The target is a winged helix-turn-helix transcriptional regulator from Caulobacter.

Target sequence: MSISRELATPAAPTETAFPEAAATCPVERAIWIIGGRWKLLVIRALMLGGPQRYNDILRAIPQISAKELTRNLRELETAGLVAREAADPADRLAYGLTDLGASLHPAFKLLGEFGQALARPRAAASTGERD

Starting binder sequence: MSEPFRDKRELGAIISRLRKAQREGDIPAFESNLRAFERALERFKEKFGDSPSYQVFKENLEILRRDLERMRNQ

This is the structural model for those sequences.
Amino acid sequence: MSISRELATPAAPTETAFPEAAATCPVERAIWIIGGRWKLLVIRALMLGGPQRYNDILRAIPQISAKELTRNLRELETAGLVAREAADPADRLAYGLTDLGASLHPAFKLLGEFGQALARPRAAASTGERD
Amino acid sequence: MSEPFRDKRELGAIISRLRKAQREGDIPAFESNLRAFERALERFKEKFGDSPSYQVFKENLEILRRDLERMRNQ
Repeated sequence: MSISRELATPAAPTETAFPEAAATCPVERAIWIIGGRWKLLVIRALMLGGPQRYNDILRAIPQISAKELTRNLRELETAGLVAREAADPADRLAYGLTDLGASLHPAFKLLGEFGQALARPRAAASTGERD
Repeated sequence: MSEPFRDKRELGAIISRLRKAQREGDIPAFESNLRAFERALERFKEKFGDSPSYQVFKENLEILRRDLERMRNQ
């Protein structure tokens, strides 16, 4: 029996802007912008490697398609979390986090700690995979 | 504070060289590039302050230092 009348937060926007109604809940606002299958993985790849070319990001997330990567980079760029530019006119374009995008770092650190906690064996359990 | 993309790209390029040295087990190359990363990160902090981008690269530095210790202990 679901009690969640979860407020009111239906579809994620298809673009990077979020509705004014969602602006009343900061967590929901964040979910609207960074939620979805791929955006967190793209942000993580840019945190770990710094600015990268398109094909480097594609390799860092082997399960993403090129079409999905292009769309998600565009949405992250419009949201102000990712920027692209060449270092000079002859360089290939690279994508990197803006300061706003980089400000997610503490949240990613906590998500990593949570992921480690999810994988830790309980006291009586035996496991050999984690050190 | 605004973070120039070029300075971030310099740090990223050094990380790429560090990962290559790690895959190859080349400790001298890893150590040399780690010193280069440390110097570049210091310059980044001097130019741009304690920004969110600085904190990301500072965390990368801590990870890379652990990786060096792991490589040395083989």

Both the structures and the binding outcomes described here are computed, predicted from modeled complexes of target and binder rather than measured.

## Step 1: isoleucine in place of Val56

Val56 sits on the binder's helix 3, packed against Met47, Ala102 and His105 of the target. What happens with isoleucine in place of Val56, a mutation that adds one carbon to a greasy side chain?

It brings a predicted loss, and the starting design stays as the template. Ile56 touches the same three target residues as before, so the change shows up around it. Binder Pro52 no longer packs on target Asp99, and Ser53 loses its hydrogen bond to that same residue. Binder Glu59 gains a hydrogen bond to His105. The weakened contacts with Asp99 may explain the result, though the contacts at position 56 itself do not.

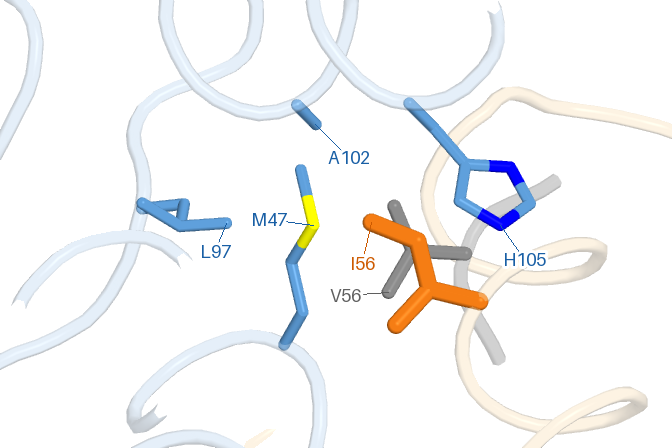
Isoleucine in place of Val56, with the old side chain in gray, the new one in orange and target residues Met47, Leu97, Ala102 and His105 in blue. Only one of the repeated predictions is pictured each time, with dashes for its possible hydrogen bonds; a bond that most other predictions lack is treated as absent in the text.

## Step 2: leucine in place of Val56

Leucine has the same atoms as isoleucine, branched at a different point. How does the template respond to leucine in place of Val56?

Predicted affinity increases, and the design with Leu56 becomes the template. Leu56 again packs on Met47, Ala102 and His105. This time Pro52 and Ser53 keep their contacts with Asp99, while Glu59 again gains its hydrogen bond to His105. Arg9 of the binder gives up a hydrogen bond to the backbone of target Arg92, as it also does with isoleucine. A likely reason for the gain is that leucine fills this greasy patch without disturbing its neighbors.

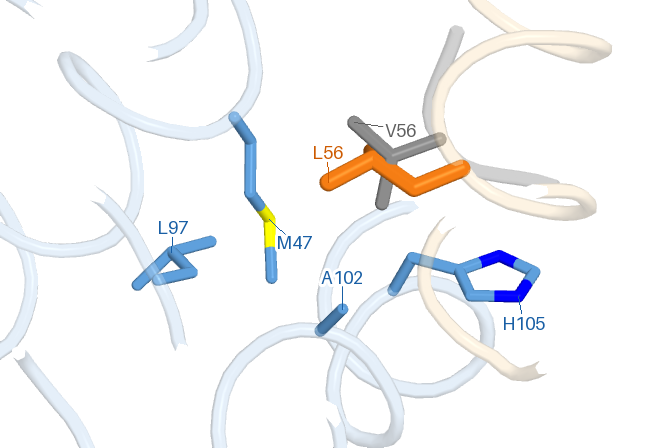
Leucine in place of Val56, shown with target residues Met47, Leu97, Ala102 and His105.

## Step 3: glutamate in place of Leu56

Can the same spot accept a negative charge, with glutamate in place of Leu56?

The prediction is a large loss, and the template keeps leucine. The model no longer places the binder with any confidence, so there are no new contacts to read. What goes missing is the packing of Leu56 on Met47, Ala102 and His105. Glutamate is charged and prefers water, so burying it against Met47 and Ala102 is probably costly.

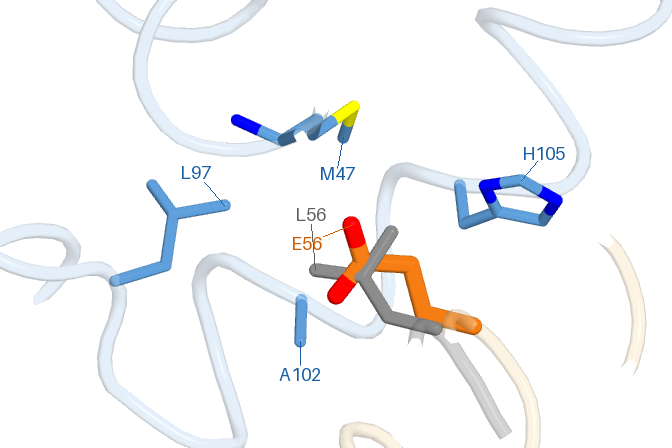
Glutamate in place of Leu56, shown with target residues Met47, Leu97, Ala102 and His105.

## Step 4: glutamine in place of Asn60

One turn further along helix 3, Asn60 uses its side chain to hydrogen bond to the backbone of target Met47. Does glutamine in place of Asn60, with the same amide group on a longer arm, do the job as well?

Not according to the model: this is a predicted loss, and the template is unchanged. Yet Gln60 keeps the hydrogen bond to Met47's backbone and even adds packing on target Leu48. The listed contacts therefore do not explain the drop. Perhaps the longer, more flexible side chain costs more to hold in place, but that is only a guess.

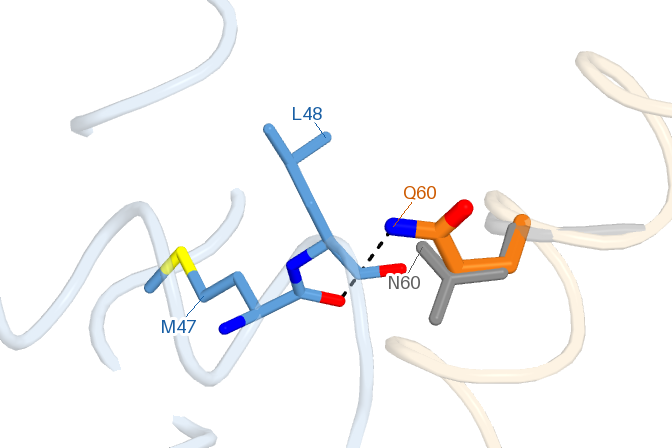
Glutamine in place of Asn60, shown with target residues Met47 and Leu48.

## Step 5: serine in place of Leu56

If a charge is one test of position 56, a small polar side chain is another. What does serine in place of Leu56 do?

Hardly anything: predicted affinity is about level, and the template still carries leucine. Ser56 reaches only His105, so the packing on Met47 and Ala102 is gone. Arg9 also loses its salt bridge with target Asp91. On the other side of the ledger, Asn60 now packs on Leu48 and hydrogen bonds to its backbone. These new contacts may offset the lost ones, which would suggest that full greasy packing at position 56 helps less than it appears to.

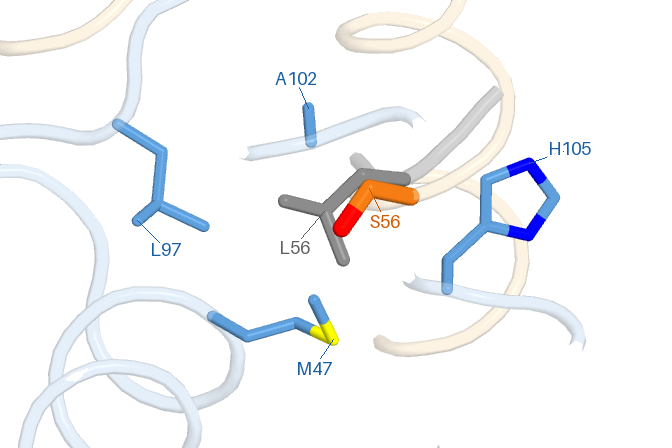
Serine in place of Leu56, shown with target residues Met47, Leu97, Ala102 and His105.

## Step 6: histidine in place of Gln55

Next door, Gln55 packs on target His105. Would histidine in place of Gln55 make a better partner for it?

Predicted affinity decreases, and the template stays put. His55 has only a marginal contact with His105, where glutamine lay against it. Glu59 shifts its role as well, giving up its packing on His105 and forming a salt bridge with target Lys109. That new salt bridge evidently does not make up the difference in the prediction. The weaker contact with His105 is a plausible cause.

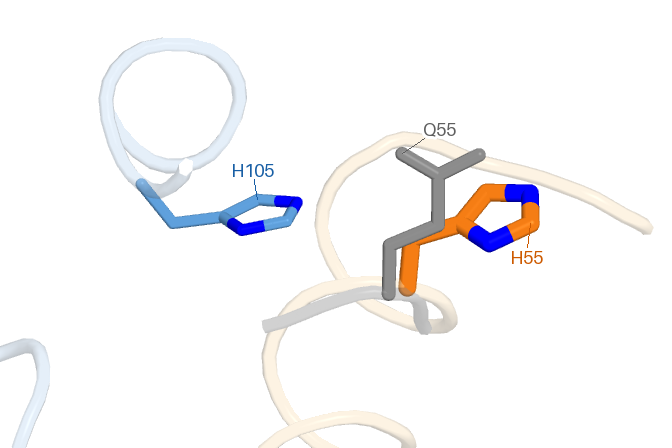
Histidine in place of Gln55, shown with target residue His105.

## Step 7: methionine in place of Ser53

Ser53, near the start of helix 3, hydrogen bonds to target Asp99 through its side chain. What if that small polar group gives way to a long greasy one, with methionine in place of Ser53?

The result is a predicted loss, so the template holds. Met53 gains a good deal of surface, packing on Leu97, Thr98 and Ala102, and its backbone hydrogen bonds to Asp99. But the side-chain hydrogen bond is gone, because methionine has no hydroxyl. Farther along the helix, Phe57 leaves target Gly50, and Glu59 loses both its packing on His105 and its hydrogen bond to it. The bulkier side chain may be unsettling the rest of helix 3.

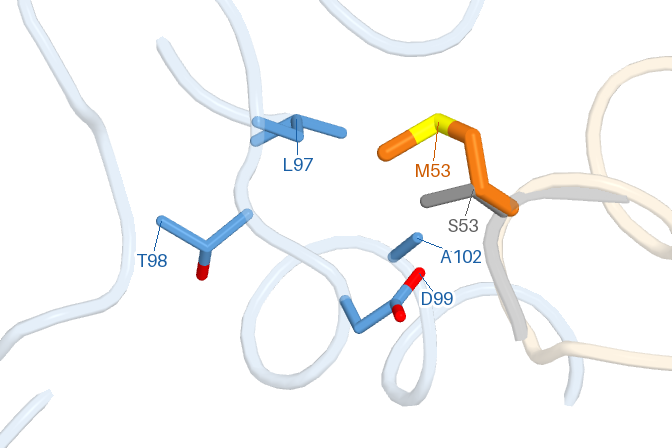
Methionine in place of Ser53, shown with target residues Leu97, Thr98, Asp99 and Ala102.

## Step 8: lysine in place of Pro4

Pro4, on helix 1, has no steady contact with the target. Does lysine in place of Pro4 give this idle position something to do?

It does, with a predicted gain, and the design with Lys4 is the new template. Lys4 forms a salt bridge with target Asp99. Ser2 gains a hydrogen bond to Glu85, and the backbone of Ser53 gains one to Asp99. Gln55 and Glu59 both stop packing on His105, so the improvement comes despite some losses. Opposite charges meeting at Asp99 are the simplest explanation.

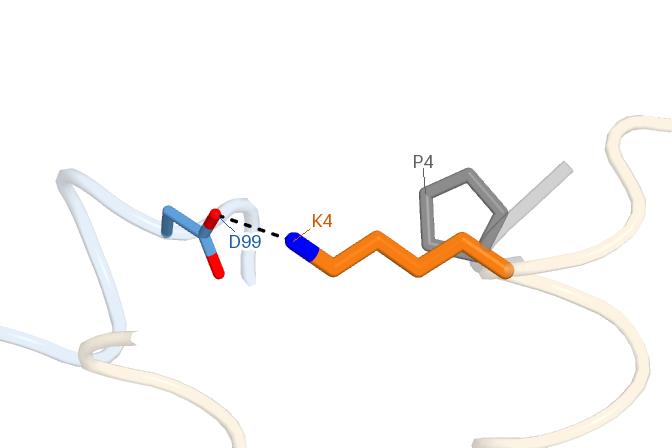
Lysine in place of Pro4, shown with target residue Asp99.

## Step 9: lysine in place of Met1

Met1, in the loop at the binder's start, packs on Glu85, Ala86 and Ala87 of the target. Can lysine in place of Met1 make use of the negative charge on Glu85?

The prediction shows no real change, and the template keeps Met1. Lys1 just grazes Glu85 and forms no salt bridge with it, while the packing on the two alanines disappears. Ser2 loses its hydrogen bond to Glu85, and Gln55 packs on His105 again. Gains and losses seem to balance, as might be expected at a loose chain end.

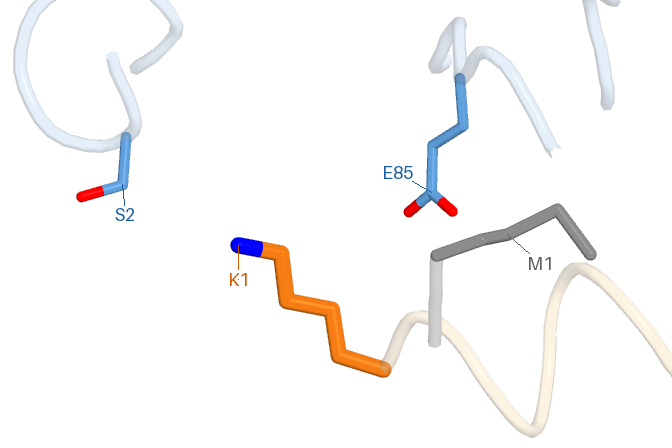
Lysine in place of Met1, with the old binder laid onto the new pose, near target residue Glu85.

## Step 10: leucine in place of Lys8

Lys8 on helix 1 does two things: it packs on target Pro51, and its side chain hydrogen bonds to the backbone of Leu97. What remains with leucine in place of Lys8?

Only the packing on Pro51, and predicted affinity decreases, leaving the template as it is. Leucine has no polar group with which to replace the hydrogen bond to Leu97's backbone. Ser2's hydrogen bond to Glu85 is lost too. Losing the polar half of Lys8's role is a reasonable explanation for the drop.

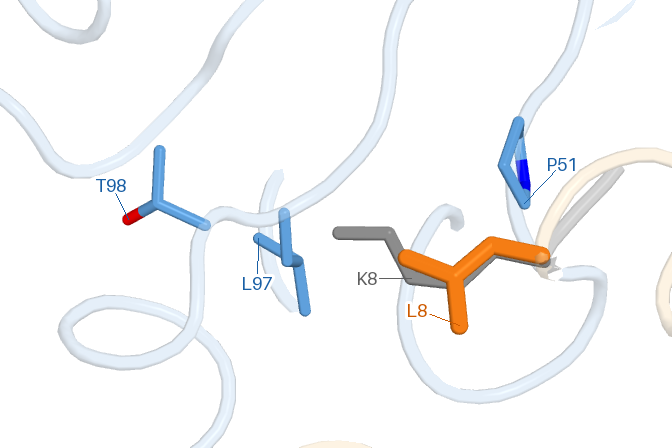
Leucine in place of Lys8, shown with target residues Pro51, Leu97 and Thr98.

## Step 11: phenylalanine in place of Leu56

Back on helix 3, is there room for a large aromatic ring, with phenylalanine in place of Leu56?

The model suggests not. It predicts a large loss and cannot settle on a reliable placement for the binder, so the template keeps Leu56. With no trustworthy contacts to inspect, size is the likeliest explanation: phenylalanine is as greasy as the patch around Met47 and Ala102, but bulkier than leucine.

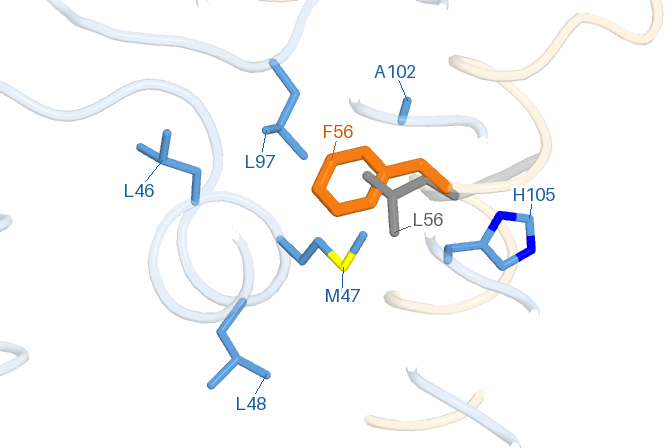
Phenylalanine in place of Leu56, shown with target residues Leu46, Met47, Leu48, Leu97, Ala102 and His105.

## Step 12: aspartate in place of Lys8

What does reversing the charge do, with aspartate in place of Lys8?

It causes a large predicted loss, and the template does not change. The binder's placement becomes uncertain, so neither the packing on Pro51 nor the hydrogen bond to Leu97's backbone can be counted on. Aspartate is shorter than lysine and carries the opposite charge. With Asp99 of the target nearby, a negative group here is probably unwelcome.

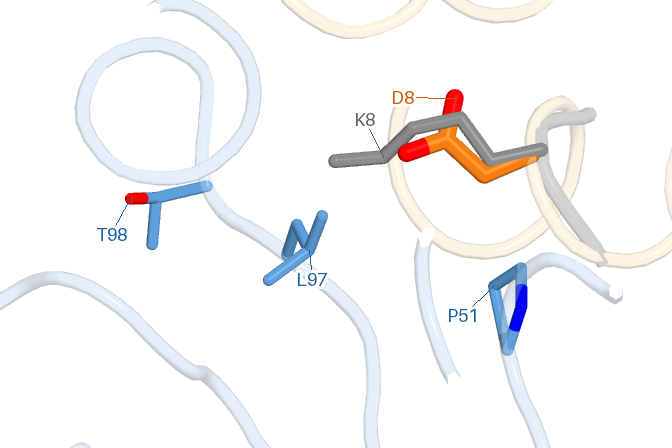
Aspartate in place of Lys8, laid onto the earlier design's pose, with target residues Pro51, Leu97 and Thr98.

## Step 13: aspartate in place of Arg6

Arg6, also on helix 1, makes only slight contact with target Ala87. Does it matter, then, if aspartate stands in place of Arg6?

It does: the mutation gives a predicted loss, and the template remains. Asp6 has no steady contact of its own. Elsewhere, Ser2 loses its hydrogen bond to Glu85, and Arg9 no longer packs on Ala94. Since this stretch of the target includes acidic Glu85, trading a positive charge for a negative one may hurt even without direct contact.

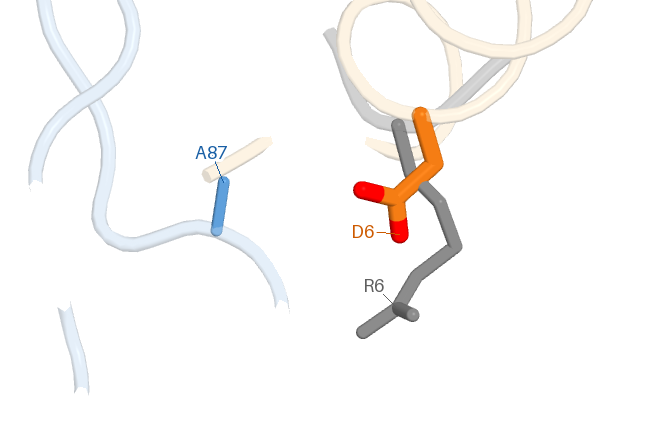
Aspartate in place of Arg6, shown with target residue Ala87.

## Step 14: glutamate in place of Lys8

Glutamate is longer than aspartate. Does the extra reach help, with glutamate in place of Lys8?

The model still predicts a large loss, and the template keeps lysine. Glu8 does pack on Pro51, but it makes no hydrogen bond to Leu97's backbone and lies close to Asp99, which is also negative. Ser2's hydrogen bond to Glu85 goes as well. Repulsion between like charges fits this result.

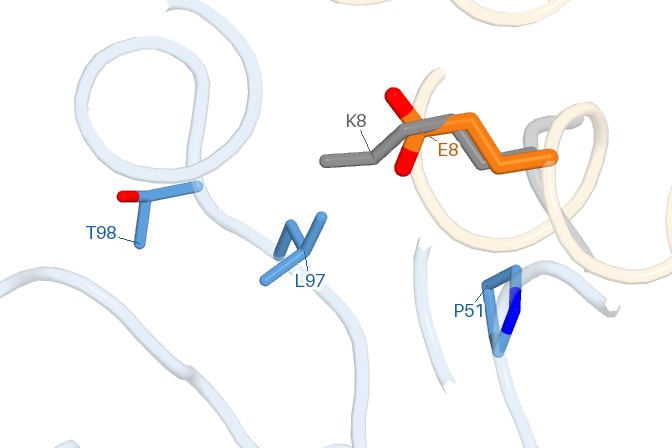
Glutamate in place of Lys8, shown with target residues Pro51, Leu97 and Thr98.

## Step 15: arginine in place of Lys8

Is any positive charge good enough, with arginine in place of Lys8?

Apparently not, as the prediction is again a large loss and the template stands. This is puzzling, because Arg8 keeps both the packing on Pro51 and the hydrogen bond to Leu97's backbone. The losses lie elsewhere: Ser2 from Glu85, Phe5 from Pro51 and Phe57 from Gly50, against renewed packing of Glu59 on His105. Arginine's bulkier head may push its neighbors aside, but the contacts do not clearly account for so large a drop.

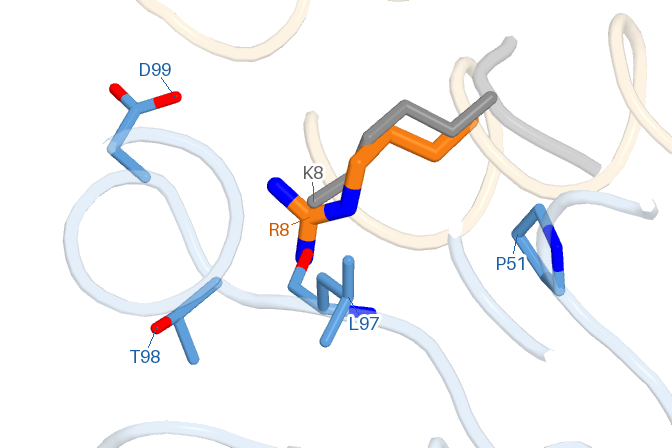
Arginine in place of Lys8, shown with target residues Pro51, Leu97, Thr98 and Asp99.

## Step 16: tyrosine in place of Arg9

Arg9 packs on Pro51, Ala87 and Ala94 and forms a salt bridge with Asp91, but it also lies close to target Arg53, which has the same charge. What does tyrosine in place of Arg9 change?

Predicted affinity increases, and the design with Tyr9 becomes the template. Tyr9 keeps the packing on all three residues and adds a hydrogen bond to Arg53. The salt bridge with Asp91 is given up. Removing a clash of like charges while keeping the packing probably outweighs that loss.

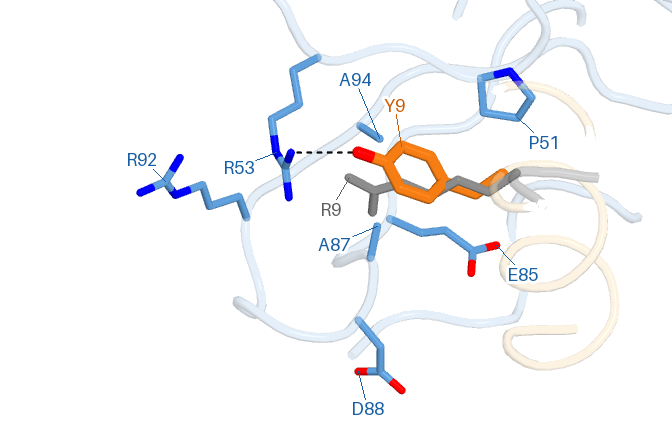
Tyrosine in place of Arg9, shown with target residues Pro51, Arg53, Glu85, Ala87, Asp88, Arg92 and Ala94.

## Which design comes out best?

The last template does, with Lys4, Tyr9 and Leu56. Its predicted gain over the starting design is large, and the model places it with confidence.

Final binder sequence: MSEKFRDKYELGAIISRLRKAQREGDIPAFESNLRAFERALERFKEKFGDSPSYQLFKENLEILRRDLERMRNQ

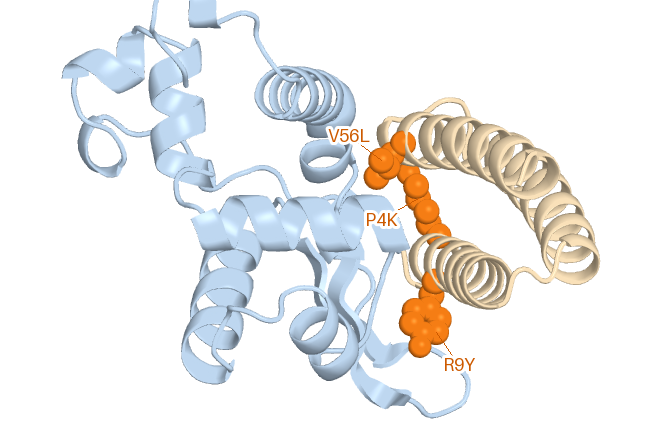
The whole final complex, with the target in pale blue, the binder in pale orange and the side chains that differ from the start as orange spheres.

## What does this target want from a binder?

The predictions favor two helices that share the work. On helix 1, Phe5 packs among Pro51, Ala83, Glu85, Ala94, Tyr95 and Gly96. Position 4 favors a positive charge to meet Asp99. Position 8 favors lysine specifically: leucine is worse, and aspartate, glutamate and even arginine are much worse, so charge alone is not enough. Position 9 favors an aromatic side chain with a polar tip, which can lie against Pro51 and the alanines and still bond to Arg53.

On helix 3, position 56 suits leucine, with serine about as good. Isoleucine is worse than the original valine, while glutamate and phenylalanine fail badly, so charge and aromatic bulk are best avoided there. Ser53, Gln55 and Asn60 each look better left alone than in the one replacement tried, although the reason is unclear for Asn60. Pro52 and Phe57 add packing that no step tests directly.

What should a designer avoid? Above all, negative charge on helix 1 near Asp99 and Glu85, and swaps judged only by the contacts they preserve, since arginine at position 8 and glutamine at position 60 keep theirs and are still predicted to bind less well.